The target is a hemerythrin-like domain-containing protein from Betaproteobacteria.

Target sequence: MSNQPSAAAEPGNAPIRSFSHSHDGIVLHLEAMKALPELLRAAEQAREVAEQTRSFFRDVIFEHHQEEERALFEAVLASAAEGEELAQMKAAIDRLTREHRTVEAVCKQLEPDLKKMAKGQPCKLDLVAIDNLIREYSAHARFEEDDFLPKADQILSRNPNHMAALGLSLHVRNVSLSPSCT

Starting minibinder sequence: SEEEALRRLEELAEEGVSPVDLYKAFKRFKKEYVRREFGGVDEDEARNAILRAYIRFLRFFFRLLR

Backbone model:
Amino acid sequence: MSNQPSAAAEPGNAPIRSFSHSHDGIVLHLEAMKALPELLRAAEQAREVAEQTRSFFRDVIFEHHQEEERALFEAVLASAAEGEELAQMKAAIDRLTREHRTVEAVCKQLEPDLKKMAKGQPCKLDLVAIDNLIREYSAHARFEEDDFLPKADQILSRNPNHMAALGLSLHVRNVSLSPSCT
Amino acid sequence: SEEEALRRLEELAEEGVSPVDLYKAFKRFKKEYVRREFGGVDEDEARNAILRAYIRFLRFFFRLLR
Repeated sequence: MSNQPSAAAEPGNAPIRSFSHSHDGIVLHLEAMKALPELLRAAEQAREVAEQTRSFFRDVIFEHHQEEERALFEAVLASAAEGEELAQMKAAIDRLTREHRTVEAVCKQLEPDLKKMAKGQPCKLDLVAIDNLIREYSAHARFEEDDFLPKADQILSRNPNHMAALGLSLHVRNVSLSPSCT
Repeated sequence: SEEEALRRLEELAEEGVSPVDLYKAFKRFKKEYVRREFGGVDEDEARNAILRAYIRFLRFFFRLLR
């Protein structure tokens, strides 16, 4: 309710609010009814955002983490130069993997209440968990964009056609030269 | 082309497409780009180049979330 306090009937041109409790209660309820269209719109938005958030967890966050861990991280570690570069990338990948698990745990914690909210059912949404998730995922994405991904791109650029260069001498694909791939 | 795909993603974001739909479009555009640029090459032989294309699209996607 964005209206004034319930005790504040319009004090304006009738500076004395009626204290007849039956009339005051009726007027107060009629005024509350004016808020129903806006409240209905907000409830519709809440259901939509909750469902979109569930899809975002499933189709973006979890899928993106899986793709990185399944392919990108392994390729970076295989291509990094031994010594300092490899150690740095191992540490970054360990950090990113821990952050994936932490973010995913919060997503799983929120899922039951988001599901209820998407159905218009009563729920107790943990607003602190939502704020923490937003902050943690934003920092996670920023680290990837500003630090990890540029380094990963540079590392992979040094062997863009490693398998293709070997493939010129091996049109036969019966022996893998990347034993850690399969 | 990669530039064309990224421009199209940016247009979708400006139109207010949901983050989920934007991510689905990103995956579709990445798949099409890889097919055009590396079609006829064994994916194992171009693995790092394919992953670099994935990185470029992913960095673009993260920028849109800011």

All structures and outcomes here are computed, with each effect judged by comparing predicted interfaces, not by measurement.

The first trial, Tyr23→Met + Glu45→Asp + Asn48→Gln, is disfavored by the calculation. On binder helix 2, Met23 keeps target Val60 but loses target Asp59. On helix 3, Asp45 lets go of target Met163, and Gln48 trades hydrogen bonds to target Ser79 and the Asn159 backbone for one to the Leu156 backbone. Any of these losses could matter. The starting design remains the current lead.

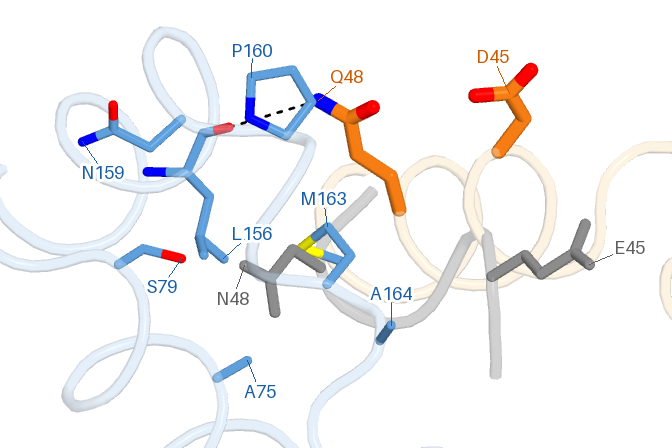
Asn48→Gln and Glu45→Asp near target Ser79, Leu156, Asn159 and Met163, with old side chains gray, new ones orange and target residues blue. Dashes in these pictures mark polar contacts in a single prediction; the description keeps to bonds found in a majority of the models.

With Lys27→His + Glu45→Pro + Tyr54→Asn, predicted affinity is lower, and no reliable binding mode emerges. Histidine is a poor substitute for the lysine that forms salt bridges with target Glu63 and Glu67, and proline may disturb binder helix 3, but the effects cannot be separated.

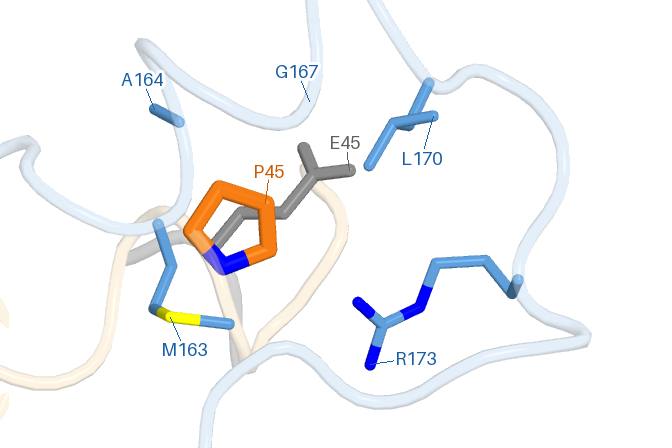
Glu45→Pro near target Met163 and Ala164, with the variant laid onto the earlier pose.

Arg47→Phe + Leu51→Tyr + Leu58→Tyr, all on helix 3, is far inferior by the score, and the binder's placement becomes uncertain. In the current lead, Leu51 rests against target Leu72, and Leu58 against target His64 and Leu149. Aromatic rings may be too bulky for this face.

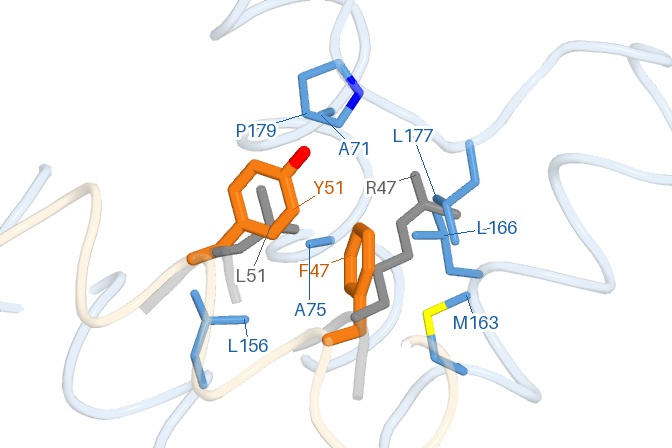
Arg47→Phe and Leu51→Tyr near target Ala71, Ala75 and Leu156.

Phe62→Asn is disfavored by the calculation. This helix 3 ring lies against target His64, Ala141, Glu144, Glu145 and Leu149, whereas asparagine only grazes the last two. The position appears to need more reach, and the swap is dropped.

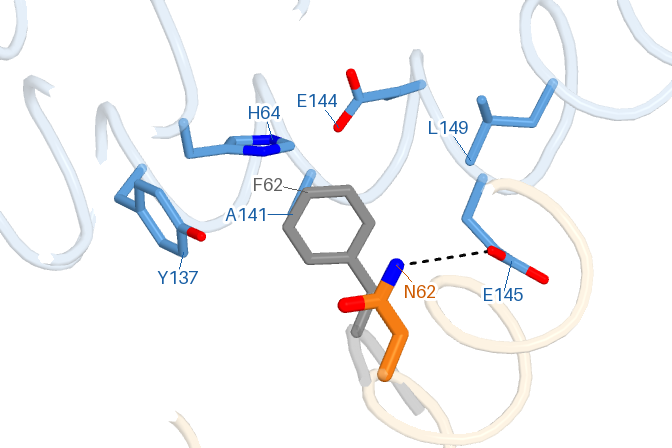
Phe62→Asn near target His64, Glu144, Glu145 and Leu149.

For Glu11→Arg + Val20→Thr + Glu45→Asp, predicted affinity is higher, and this becomes the current lead. On helix 2, Thr20 keeps valine's shape but adds a hydroxyl, hydrogen-bonding to the backbone of target Phe56 and contacting target Ser55 and Val60. The binder shifts, and its Lys24 gains a salt bridge with target Asp59. Arg11 on helix 1 makes no lasting contact, and Asp45 only brushes target Asn161. Thr20 is a plausible contributor, though it is not tested alone.

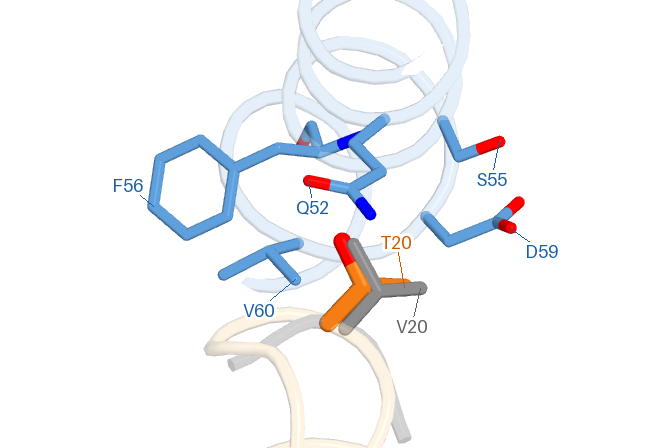
Val20→Thr near target Ser55, Phe56 and Val60.

Arg52→Leu leaves predicted affinity about the same. Leucine on helix 3 still contacts target Asp153 and Leu156 but cannot form arginine's salt bridge to Asp153. In the shifted complex, binder Arg56 takes over that bridge and hydrogen-bonds to target Ser157, which may compensate. The current lead keeps Arg52.

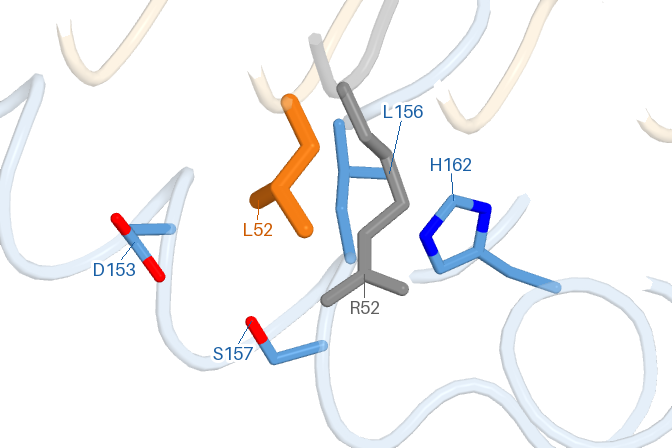
Arg52→Leu near target Asp153, Leu156 and Ser157, with the old binder laid onto the new pose.

Tyr54→Lys is inferior by the score and is not kept. On helix 3, lysine replaces the ring's packing against target Glu67 with a salt bridge. The binder moves, however, separating its Thr20 from target Val60 and its Tyr23 from target His64. The added charge pairing apparently does not make up for the lost packing.

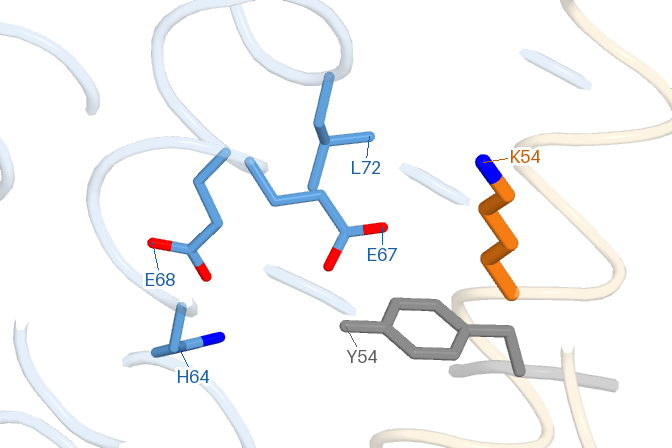
Tyr54→Lys near target His64, Glu67 and Glu68.

Tyr23→Ser is strongly disfavored by the calculation. Tyrosine spans target Asp59, Val60, Glu63 and His64, while serine scarcely reaches Asp59 and Val60. Binder Thr20 and Lys24 also lose packing, suggesting that the ring helps seat helix 2.

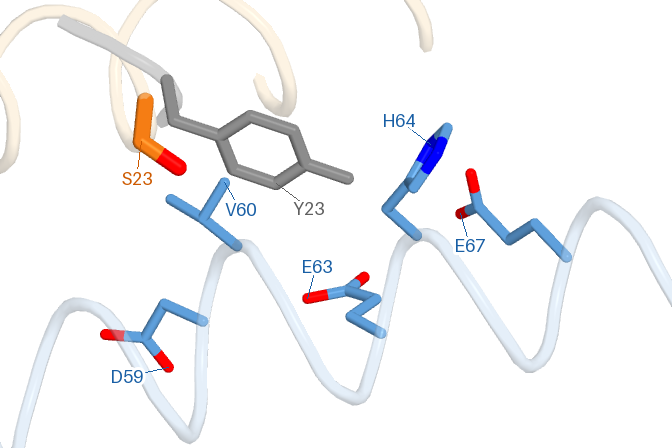
Tyr23→Ser near target Asp59, Val60, Glu63 and His64.

With Tyr23→Leu, predicted affinity is much lower. Leucine holds only target Val60, and binder Pro19, Thr20 and Lys24 all lose packing. Hydrophobicity alone seems insufficient where a broad ring covers both polar and nonpolar neighbors. Tyr23 stays.

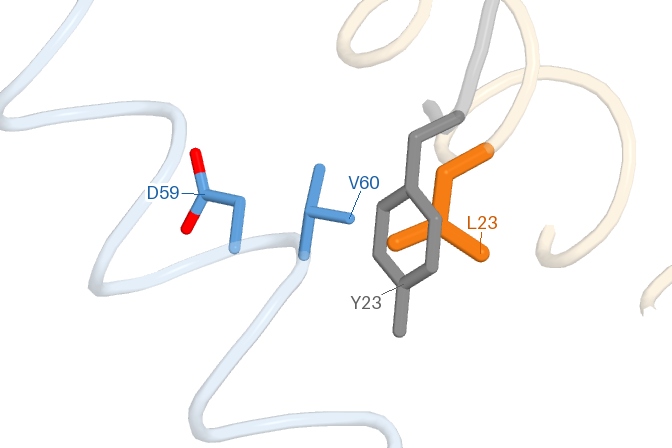
Tyr23→Leu near target Asp59 and Val60, with the old binder laid onto the new pose.

Glu14→Ala + Phe62→Arg is superior by the score and becomes the current lead. Phe62, which in the preceding lead packs only against target Glu145, gives way to an arginine that hydrogen-bonds to target His64 and forms a salt bridge with Glu144. Binder Arg59 also gains a salt bridge with target Glu145. A long, positive side chain seems suited to this acidic patch. Position 14 on helix 1 makes no stable contact either way, but its share of the gain is unknown.

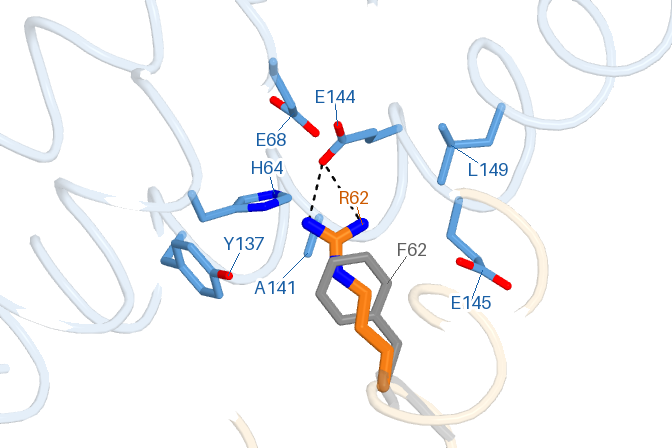
Phe62→Arg near target His64, Glu144 and Glu145, with the old binder laid onto the new pose.

Lys24→Met + Gly40→Thr + Arg59→Lys is far inferior by the score and yields no dependable complex. Methionine cannot keep Lys24's salt bridge to target Asp59, and lysine may not reproduce Arg59's fit against target Glu145 and Leu149. Replacing Gly40 could also strain the binder's loop, so the cause is unresolved.

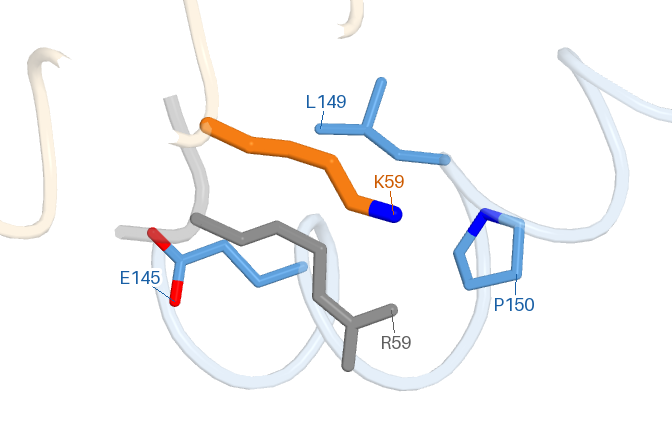
Arg59→Lys near target Glu145, Leu149 and Pro150.

Predicted affinity is much lower for Phe38→Ala + Val41→Thr + Arg52→Val, and the model cannot place the binder with confidence. The swaps remove Arg52's bonds to target Asp153, although leucine was tolerated there. Valine suits helices less well, and Phe38 on helix 2 and Val41 in the loop, both marginal to the interface, may support the binder's fold.

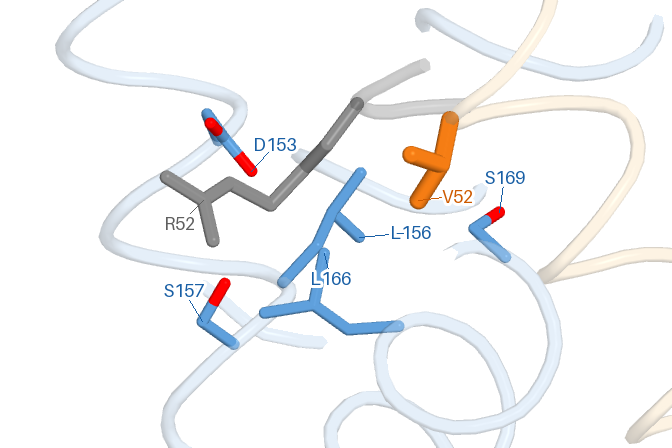
Arg52→Val near target Asp153, Leu156 and Ser157.

The calculation strongly disfavors Glu37→Leu + Arg59→Leu, again without a settled binding mode. Leucine cannot form Arg59's salt bridge with target Glu145. Glu37 on helix 2 only skims target Ser169 and Arg173, but either swap could be responsible.

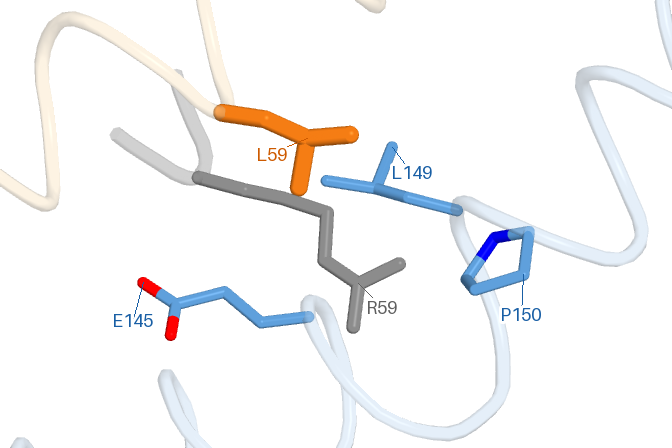
Arg59→Leu near target Glu145, Leu149 and Pro150.

Glu37→Met alone is far inferior by the score, with no trustworthy placement. The glutamate's faint contacts do not explain so large an effect. Since changing this position can be enough, the preceding result cannot be pinned on Arg59→Leu. The current lead is unchanged.

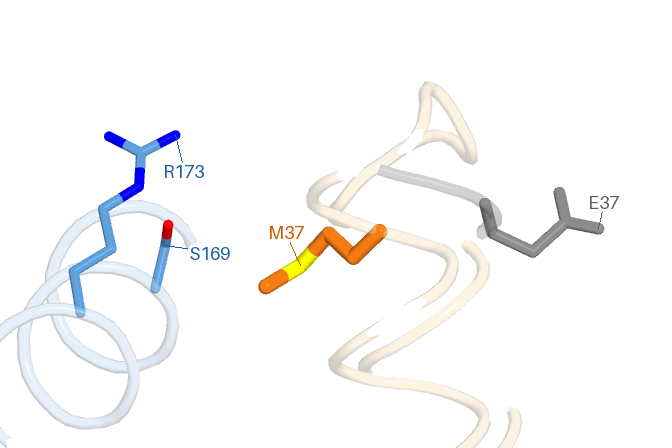
Glu37→Met near target Ser169 and Arg173.

Phe61→Tyr is favored by the calculation and enters the current lead. On helix 3, phenylalanine has no steady target contact, while tyrosine just reaches target Phe56 and Val60. The gain belongs to this swap, though such light contact hardly accounts for it.

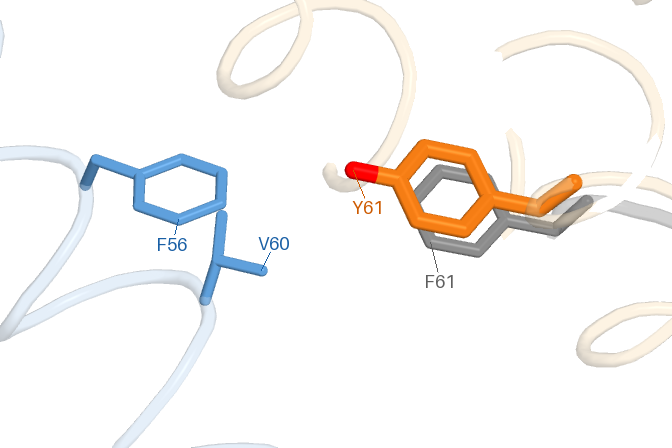
Phe61→Tyr near target Phe56 and Val60.

With Ala13→Ser + Ala46→Lys + Leu58→Ile, predicted affinity is much lower and the binding mode is uncertain. Only Leu58 has a steady target contact, with His64, and isoleucine's branching near the backbone may fit poorly there. Effects of the alanine swaps on binder helices 1 and 3 cannot be excluded.

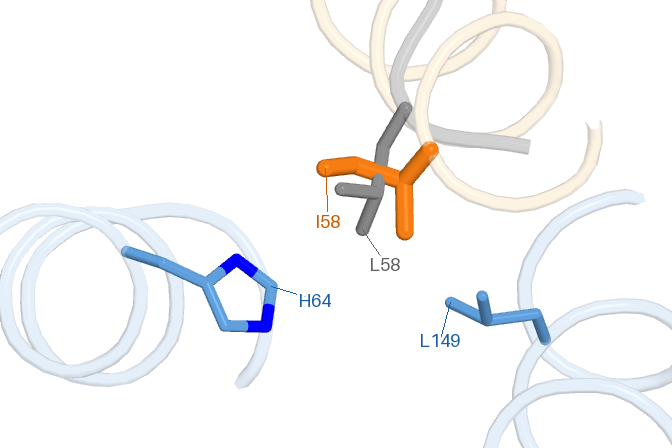
Leu58→Ile near target His64 and Leu149.

Asp45→Glu + Asn48→Ser + Arg62→Phe is inferior by the score and is not carried forward. Glu45 stays peripheral, while Ser48 contacts target His162 but loses asparagine's hydrogen bond to target Ser79. Phe62 packs against target Glu145 without arginine's bonds to His64 and Glu144, and binder Arg59 loses its salt bridge to Glu145. This fits a preference for Asn48 and Arg62 without isolating either.

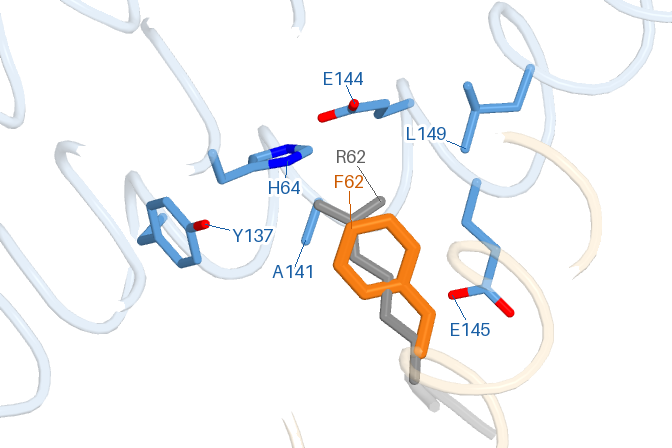
Arg62→Phe near target His64, Glu144 and Glu145.

The best design overall carries Glu11→Arg + Glu14→Ala + Val20→Thr + Glu45→Asp + Phe61→Tyr + Phe62→Arg. It is far superior to the start by the score, and its interface is predicted with confidence.

Final sequence: SEEEALRRLERLAAEGVSPTDLYKAFKRFKKEYVRREFGGVDEDDARNAILRAYIRFLRFYRRLLR

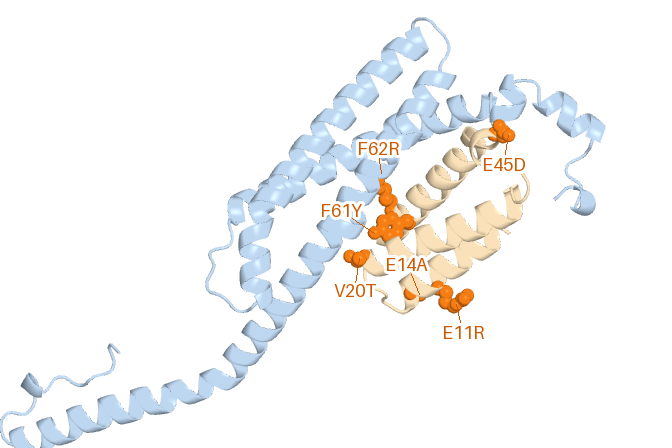
The whole final complex, with the target pale blue, the binder pale orange and side chains that differ from the start as orange spheres.

Against this target, the predictions favor a binder whose helices 2 and 3 combine close packing with positive charges facing acidic residues. On helix 2, the clearest preference is the broad ring of Tyr23 over target Asp59, Val60, Glu63 and His64. Around it, Pro19 and Thr20 meet target Phe56 and Val60, while Lys24 and Lys27 pair with target Asp59 and Glu63.

On helix 3, aliphatic Leu51 and Ile55 cover the nonpolar patch around target Leu72 and Leu149, and Leu58 rests on target His64. Tyrosine is preferred to lysine at 54 and to phenylalanine at 61. The best design also has Asn48 hydrogen-bonded to target Ser79, and Arg59 and Arg62 paired with target Glu145 and Glu144, though support for these comes from combined swaps. Arg52, facing target Asp153, can give way to leucine.

The predictions argue against smaller, nonaromatic residues at binder position 23, a short polar one at 62, and methionine in place of Glu37. More tentatively, they disfavor aromatic bulk at 47, 51 and 58 together, and combinations that remove the charges at 24, 27 or 59.